# Reading an antibody interface with a STAS/SEC14 domain protein

The target is a STAS/SEC14 domain-containing protein from Colwelliaceae, and the sequence here may be a single domain of it. The site spans several helices and their neighbouring loops, mixing acidic side chains with hydrophobic patches.

Target: MKYTLSFGYINIISDNIAEVLVDEGVVMTLEMCEEYDEFLLSHFHGPFAVLVNRIHNYTMTYETRLHIASHEDLVAIGVVSYTKQDSEDVAKLVDLRKVDKLNLREFHGLDMGRGKAIVWLERELSTVNADT

Starting antibody Fv: VH: QVQLVQSGAEVKKPGSSVKVSCKASGGTSIFRRTSWVRQAPGQGLEYLGWILLTIGITKYNEKFKGRVTITADKSTSTAYMELSSLRSEDTAVYYCARPPGGGNRKLIGILYWGQGTMVTVSS VL: DVVMTQSPLSLPVTLGQPASISCRSSQSPPYSEGNTNLYWFQQRPGQSPRRLIYKVSNRVSGVPDRFSGSGSGTDFTLKISRVEAEDVGVYYCMQRSVSSWTFGQGTKLEIK

Computed backbone of the complex, before any changes:
């Protein structure tokens, strides 16, 4: 099921997985992140995961990079990259957020990455609250 | 593990202000919301507001608009809550609370709490 | 403004017996499909609160399975299948939005 937001849309893949697509040319702001956060907080009934599909070119403000993926119920983030620039941007985000130890994994869209990401996200969800 | 350590108890006169600190340690993410809650003696929990430590964005409970100010020092990973124009009904234990970093499946649902700071307002 | 109403406010229970606490919200949070933003907290005597249940029915890691949450719309319930001595304390429900937390009045659970 597809939901349109100010920055793009969210495609609900399953009860616990959302695919996020940001529109071409968007600069993601904190206001857009608040809209996104409220949607995710209200939609899922428990632990959830996100698949970030980078098929369109977009950027984030510095503040957005610091804030994104801060949901307390977020289990895992699968990023589907299509270009070398996508991979470089993902690496920069991971480095910036190093102290958060994000459970984030990159997949290459031209190498069946979307399907591989979904399988990985389902596995991560199945192990929620495993022995700490 | 994250530990939230709050400043010590305070005794204040009506009309004054109090500033309570909340410092996180033990592998702390500086990108987490720090929320503030209080509890008057024998009463329930009451929400005050929150701050994102790294960028200083705040939201306040409208009940306290104009009297509560929440700030942060990201270099020390410390949040502050200041309540002004104190009255006797502001006597309470003040708590900070912070979730763990996002995207960690072993910590889902966990919320860390400070030990509480007793603020007594009396003439 | 959202108001959260708990019932009962005082709950004496015999060890080993079940306990049930009700929570009613005056209105569902915005954008909620099925009001998933309902939480339960426990505060033992002399301690800081701790979260027991998040998003209606999910136990926080380390919470015993004798605790369960249920409900929908504006009516929610916390159940303890067999009360133990360590369960003494005050229980709060809370409805959450992005910007606000609204707590119920609390239910004091005691062993009789």
């Amino acid at each position: 099921m597809k939901y349109t937001l100010s920055f793009g849309y969210i495609n609900i893949i399953s009860d616990n997985i959302a695919e996020v697509l940001v529109d071409e040319g968007v600069v993601m702001t904190l206001e857009m992140c608040e809209e996104y956060d409220e949607f995710l907080l209200s939609h899922f009934h428990g632990p959830f995961a996100v698949l970030v599909n980078r098929i369109h070119n977009y950027t984030m403000t510095y503040e957005t990079r610091l804030h994104i993926a801060s949901h307390e119920d977020l289990v895992a983030i699968g990023v589907v990259s299509y270009t070398k620039q996508d991979s470089e941007d993902v690496a920069k985000l991971v480095d910036l957020r190093k102290v958060d130890k994000l459970n984030l994994r990159e997949f290459h869209g031209l190498d069946m990455g979307r399907g591989k990401a979904i399988v990985w996200l389902e596995r991560e969800l199945s192990t929620v609250n495993a022995d700490t | 593990q994250v530990q939230l350590v709050q400043s010590g108890a305070e005794v204040k006169k009506p009309g004054s202000s109090v500033k309570v600190s909340c410092k996180a340690s033990g592998g702390t993410s500086i990108f987490r919301r720090t929320s503030w809650v209080r509890q008057a003696p024998g009463q329930g929990l009451e929400y005050l507001g929150w701050i994102l430590l790294t960028i200083g964005i705040t939201k306040y409970n409208e009940k306290f608009k104009g009297r509560v100010t929440i700030t942060a020092d990201k270099s020390t990973s410390t949040a502050y809550m200041e309540l002004s124009s104190l009255r006797s009904e502001d006597t309470a234990v003040y708590y900070c609370a912070r979730p763990p970093g996002g995207g960690n499946r072993k910590l889902i649902g966990i919320l860390y709490w400070g030990q509480g700071t007793m603020v007594t307002v009396s003439s | 403004d959202v108001v959260m109403t708990q019932s009962p406010l005082s709950l004496p229970v015999t060890l080993g017996q079940p306990a049930s606490i009700s929570c009613r919200s005056s209105q569902s949070p915005p954008y909620s499909e099925g009001n998933t933003n309902l939480y339960w907290f426990q505060q033992r005597p002399g301690q800081s609160p701790r979260r027991l249940i998040y998003k209606v029915s999910n136990r926080v890691s380390g919470v015993p399975d004798r605790f369960s949450g249920s409900g929908s719309g504006t009516d929610f319930t916390l159940k303890i299948s067999r009360v133990e001595a360590e369960d003494v304390g005050v229980y709060y429900c809370m409805q959450r939005s992005v910007s606000s937390w609204t707590f119920g009045q609390g239910t004091k659970l005691e062993i009789k």

Binder residues carry the prefix HC (heavy chain) or LC (light chain), and unprefixed residues belong to the target. Numbering is sequential along each chain. Every structure and binding outcome here is computed by a model rather than measured. Each variant is made from, and compared with, the best design so far, called the parent.

## The heavy-chain loops and CDR-L1

Problem: HC R105 in CDR-H3 forms a salt bridge with E124, hydrogen-bonds to T127 and lies against V75 and V128. HC L111 has no stable target contact. Is the interaction likely to be reinforced by HC R105L with HC L111A?

Solution: No, it is predicted to be undermined, and the parent stays. The variant cannot be placed reliably on the target. Leucine cannot supply arginine's polar contacts, although the alanine could also unsettle the loop.

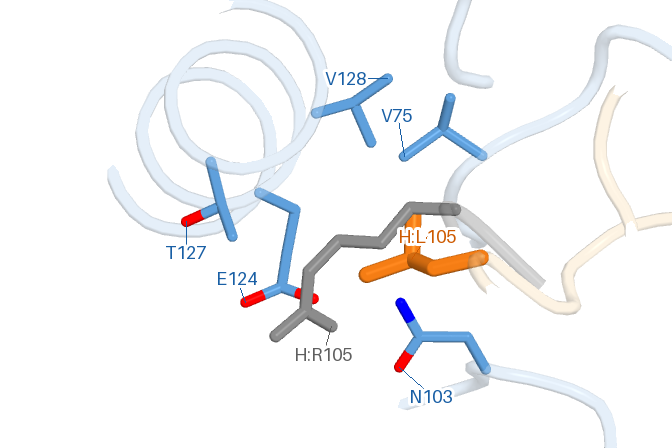
HC R105L beside V75, E124, T127 and V128, with the old side chain gray, the new one orange and target residues blue. Here and below, any dashes link polar atoms that lie close in one sampled model; the text counts only contacts that most of the models share.

Problem: HC F31 touches L66 and V99, while HC I108 nestles among P47, D73, V75 and V128. What do HC F31Y and HC I108Q do to the strength of the complex?

Solution: They weaken it in the prediction and are dropped. No dependable binding geometry emerges. Both put polar groups against largely hydrophobic surfaces, so either could be responsible.

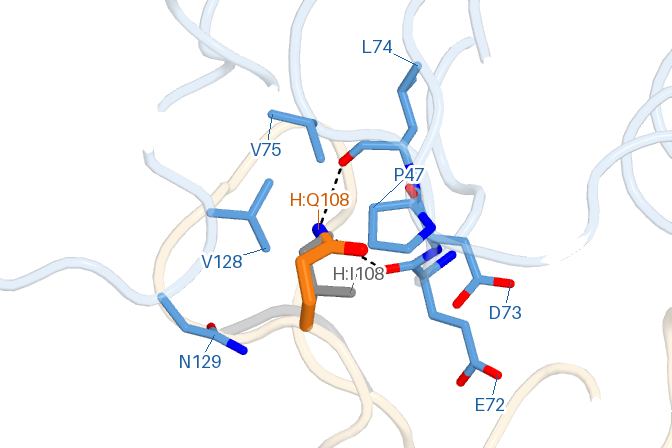
HC I108Q among P47, D73, V75 and V128.

Problem: LC P29 in CDR-L1 makes no consistent contact with the target. How should the LC P29S variant be ranked against the parent in binding?

Solution: Far above it, by prediction, and it becomes the parent. The serine only grazes S42. Elsewhere, HC I30 replaces HC F31 against V99, and LC K55 loses its packing with D73. These contacts hardly explain so large a gain; removing proline's backbone constraint may let the loop settle better.

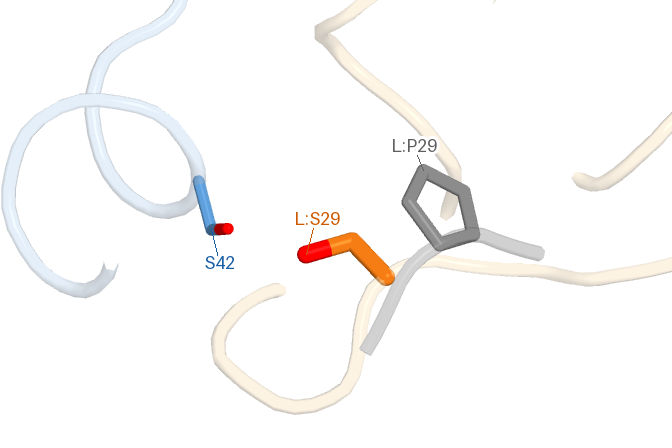
LC P29S near S42, with the old binder laid onto the new pose.

Problem: HC R33 in CDR-H1 just brushes H67. How does predicted affinity change with HC R33K?

Solution: Predicted affinity holds about steady, and the parent is retained. The lysine finds no lasting partner, and HC R32 stops resting against S70. Exchanging one positive side chain for another probably matters little where contact is so marginal.

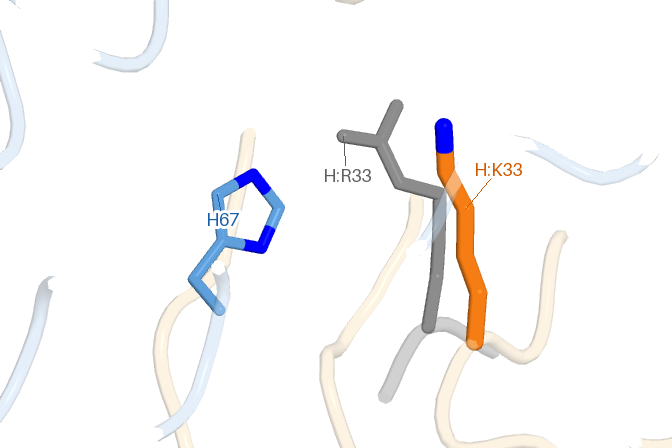
HC R33K near H67.

## CDR-L3 and CDR-H3

Problem: HC S29 lightly contacts V99. LC R96 in CDR-L3 lies against L41 and forms a salt bridge with E72. What does HC S29D with LC R96S do to binding?

Solution: The pair greatly weakens predicted binding and is discarded. The model finds no convincing arrangement. Serine cannot preserve the salt bridge, and aspartate may be repelled by nearby D100, but the effects cannot be separated.

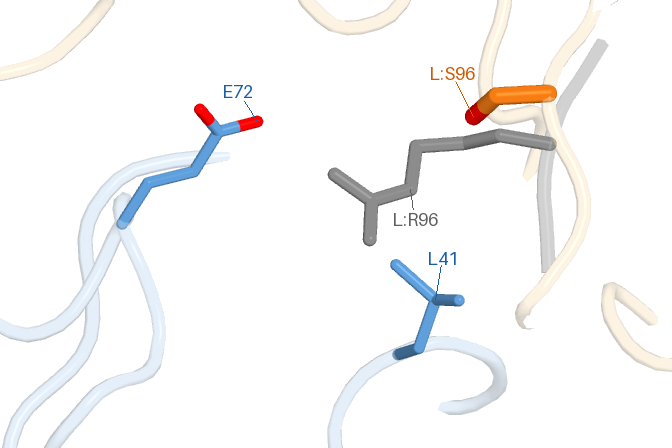
LC R96S beside L41 and E72.

Problem: HC G102 in CDR-H3 skims A69, S70, H71, L74, D100 and L102. Where does the HC G102R variant stand relative to the parent in binding?

Solution: Behind it in the prediction, so glycine stays. The arginine hydrogen-bonds to the backbone of A69, S70 and H71 and presses against S70 and L102. Other contacts appear, including a salt bridge from HC K59 to E34. However, HC R105 loses its hydrogen bond to T127, HC I108 leaves V75, and LC Y54 leaves P47. Making room for arginine seems to cost more than its new bonds repay.

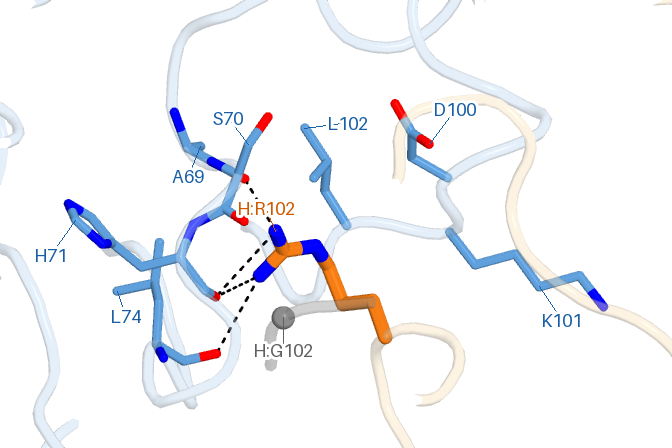
HC G102R near A69, S70, H71 and L102, with the old binder laid onto the new pose.

Problem: HC I108 fills the patch formed by P47, D73, V75 and V128. Is the interaction likely to be reinforced by HC I108K?

Solution: No, it is predicted to be severely undermined, and isoleucine stays. The variant has no trustworthy placement. Despite acidic D73, the patch is mostly nonpolar and probably penalizes a buried charge.

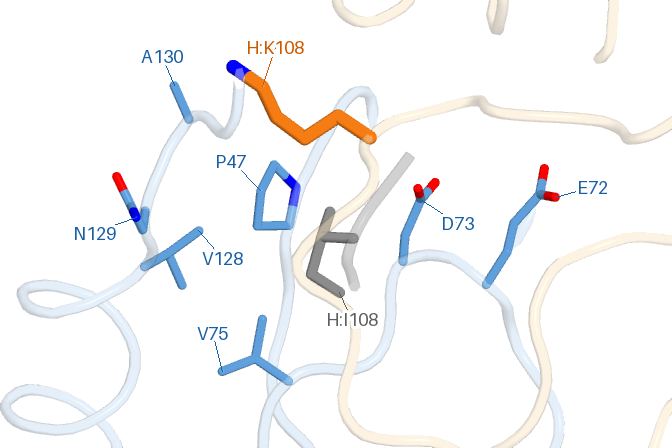
HC I108K among P47, E72, D73, V75 and V128.

## Around the target's loops

Problem: LC S29 grazes S42, and LC S61 in CDR-L2 only just reaches N129. What do LC S29D and LC S61Y do to the strength of the complex?

Solution: They sharply weaken the modelled complex, and neither is kept. Its geometry becomes uncertain. An added negative charge may suit this acidic target poorly, or the bulky tyrosine may crowd the interface edge.

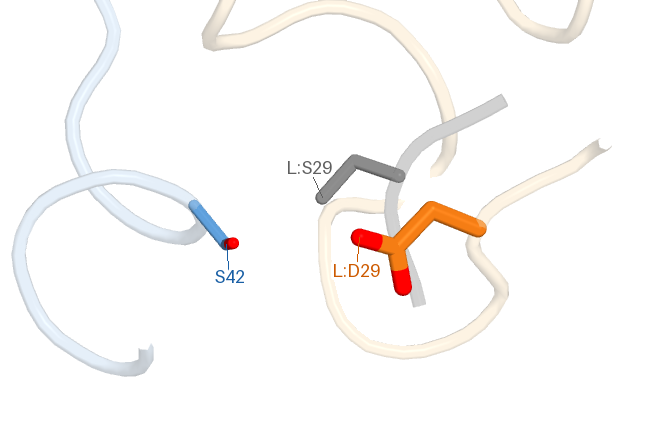
LC S29D near S42.

Problem: HC I108, which contacts P47, V75 and V128, also borders the negative charge of D73. How should the HC I108R variant be ranked against the parent?

Solution: Far below it in predicted binding, so the parent stands. No reliable complex is obtained. Together with the lysine and glutamine variants, this suggests that hydrophobic fit matters more here than a possible salt bridge.

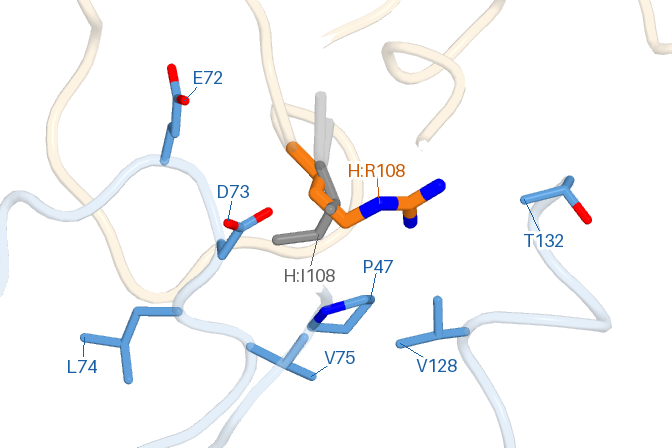
HC I108R among P47, D73, V75 and V128.

Problem: LC N37 in CDR-L1 rests against L41. What change in predicted affinity results from LC N37H?

Solution: Predicted affinity falls steeply, and asparagine stays. Without a dependable structure, contacts cannot explain the result. The histidine ring may be too large for the space beside L41.

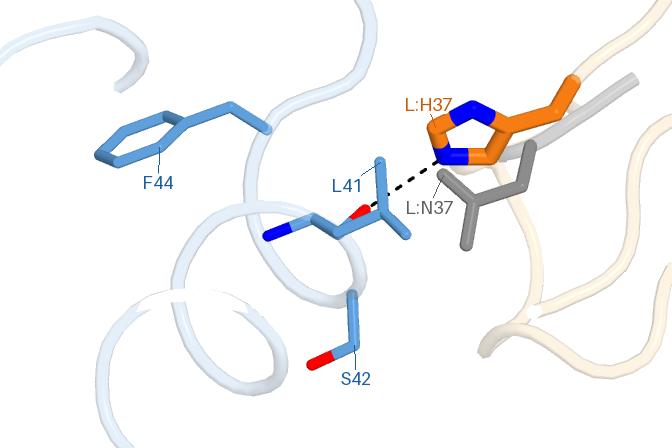
LC N37H near L41, S42 and F44.

Problem: LC R96 leans on L41 while pairing its charge with E72. What does LC R96Y do to binding?

Solution: It greatly weakens predicted binding and is set aside. The model cannot settle on a binding mode. Tyrosine could offer packing but no positive charge. Serine lacks that charge too, which points to the E72 salt bridge as important.

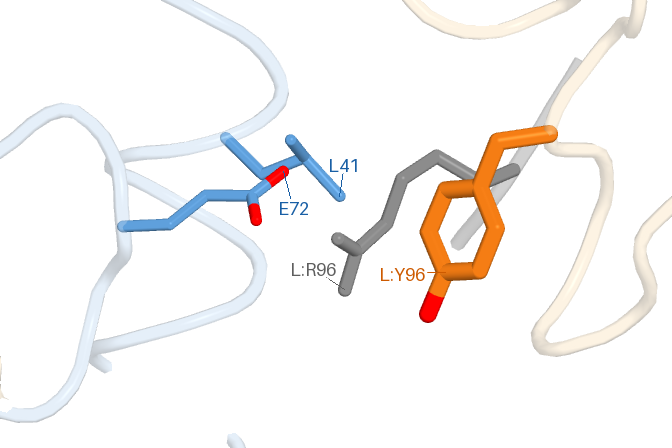
LC R96Y beside L41 and E72.

## CDR-H2 and the facing helices

Problem: HC I57 in CDR-H2 contacts L30, and LC S29 brushes S42. Where does the variant with HC I57Y and LC S29N stand relative to the parent?

Solution: Ahead of it in predicted binding, and both mutations carry forward. The tyrosine keeps the L30 contact and adds packing and a hydrogen bond with E34, while the asparagine still only brushes S42. A ring tipped with a hydroxyl plausibly suits adjacent hydrophobic and acidic residues, but this variant isolates neither mutation.

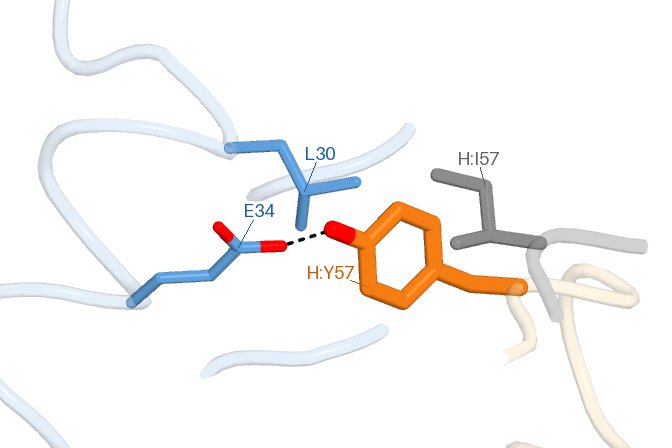
HC I57Y beside L30 and E34.

Problem: HC T54, also in CDR-H2, makes only glancing contact with L66. Is the interaction likely to be reinforced by HC T54V?

Solution: Yes, it is predicted to be strongly reinforced, and this variant becomes the parent. Valine sits against L66. Elsewhere, HC K59 gains a salt bridge with E34, and LC N29 hydrogen-bonds to the backbone of S42. Replacing a hydroxyl with a methyl keeps the branched shape and probably gives the leucine a better hydrophobic partner.

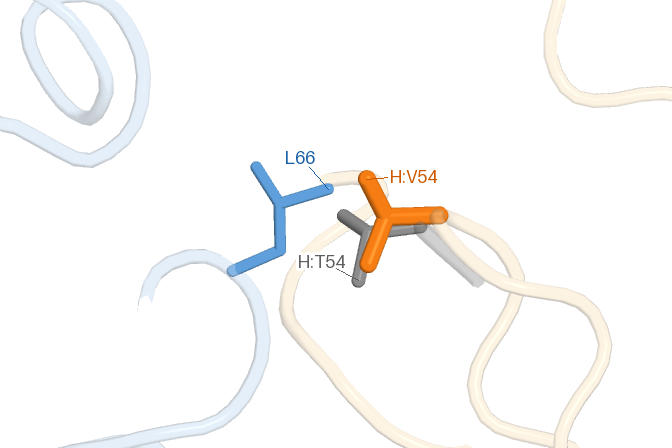
HC T54V beside L66.

## CDR-H3 and CDR-L1

Problem: HC G102 now lightly touches D100 and K101. LC T36 hydrogen-bonds to the backbone of S42 and F44 and lies against F44 and H45. What do HC G102K and LC T36L do to the strength of the complex?

Solution: They weaken it in the model, and the parent stays. The lysine contacts S70 and H71, bonding to the latter's backbone. The leucine touches H43, F44 and H45 but lacks threonine's hydrogen bonds. Packing is lost between HC R32 and S70, HC R105 and E124, and LC K55 and G46. As with arginine, a long residue replacing HC G102 may displace its neighbours, though the leucine could contribute.

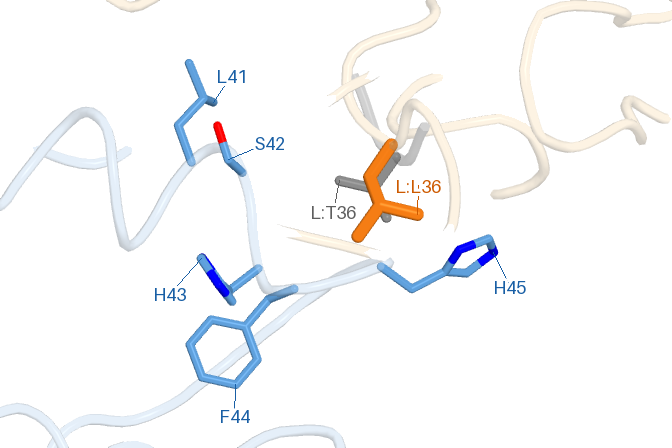
LC T36L beside S42, H43, F44 and H45.

Problem: In this parent, HC R33 forms a salt bridge with D37. HC R105 engages V75, E124, T127 and V128. How should the variant with HC R33K and HC R105K be ranked against the parent?

Solution: Below it in predicted binding, so both arginines stay. HC K105 keeps the E124 salt bridge and T127 hydrogen bond but loses packing with E124. HC K33 loses D37, and its neighbours shift: HC F31 leaves R97 and D100, and HC R32 trades S70 for the backbone of L66. HC R33K was neutral earlier, when there was no salt bridge to lose, so either mutation may matter now.

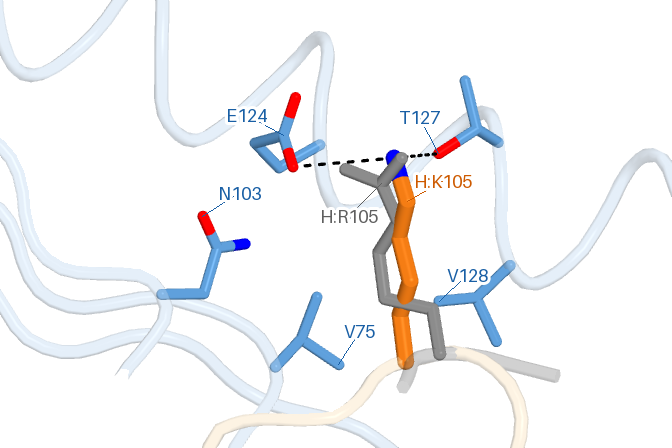
HC R105K beside V75, E124, T127 and V128.

Problem: LC T36 bonds to the backbone of S42 and F44, while LC S97 in CDR-L3 skims E38 and L41. How does predicted affinity change with LC T36V and LC S97T?

Solution: Predicted affinity holds roughly steady, and the parent is kept. The valine contacts S42 and H45 without those hydrogen bonds, and LC T97 remains marginal. The bonds therefore seem dispensable, unless the second mutation compensates.

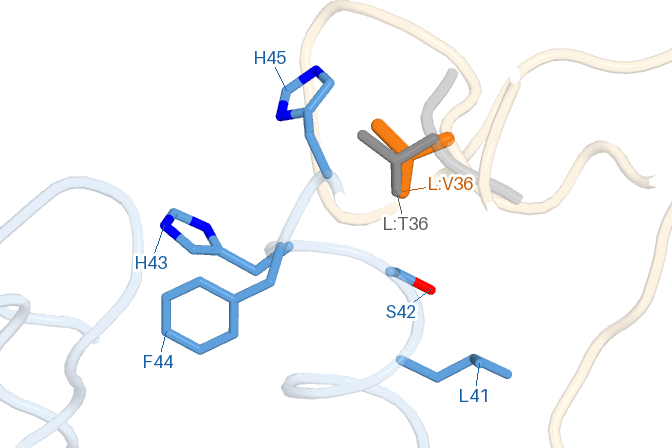
LC T36V beside S42, F44 and H45.

## The whole interface

The best design carries HC T54V, HC I57Y and LC P29N, the last reached by way of serine. It ranks far above the start in predicted binding, and its interface is modelled with confidence.

Final design: VH: QVQLVQSGAEVKKPGSSVKVSCKASGGTSIFRRTSWVRQAPGQGLEYLGWILLVIGYTKYNEKFKGRVTITADKSTSTAYMELSSLRSEDTAVYYCARPPGGGNRKLIGILYWGQGTMVTVSS VL: DVVMTQSPLSLPVTLGQPASISCRSSQSNPYSEGNTNLYWFQQRPGQSPRRLIYKVSNRVSGVPDRFSGSGSGTDFTLKISRVEAEDVGVYYCMQRSVSSWTFGQGTKLEIK

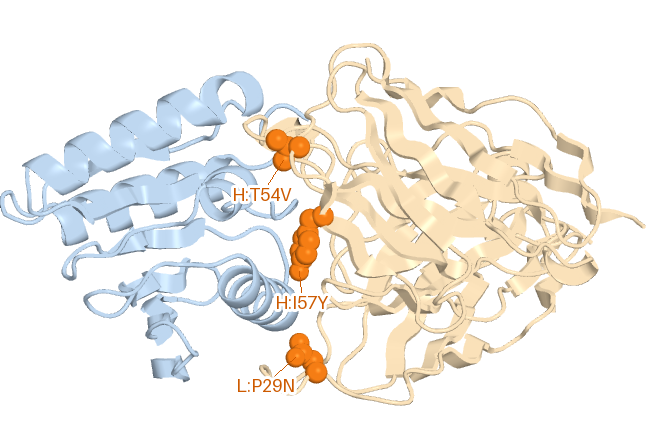
The final complex, with the target pale blue, the binder pale orange and side chains that differ from the start as orange spheres.

The predictions favor branched hydrophobic side chains at two patches: HC I108 among P47, V75 and V128, and HC V54 against L66. They also favor arginines facing acidic residues, most clearly LC R96 with E72. HC R105 with E124, HC R33 with D37, and HC Y57 across L30 and E34 look useful too, although that support comes from paired mutations. Near S42, a small, neutral polar residue at LC position 29 fares better than proline.

The predictions argue against a positive charge in place of HC I108, long basic side chains in place of HC G102, histidine in place of LC N37, and removal of the charge at LC R96. They also favor judging any new contact by what it displaces elsewhere in the interface.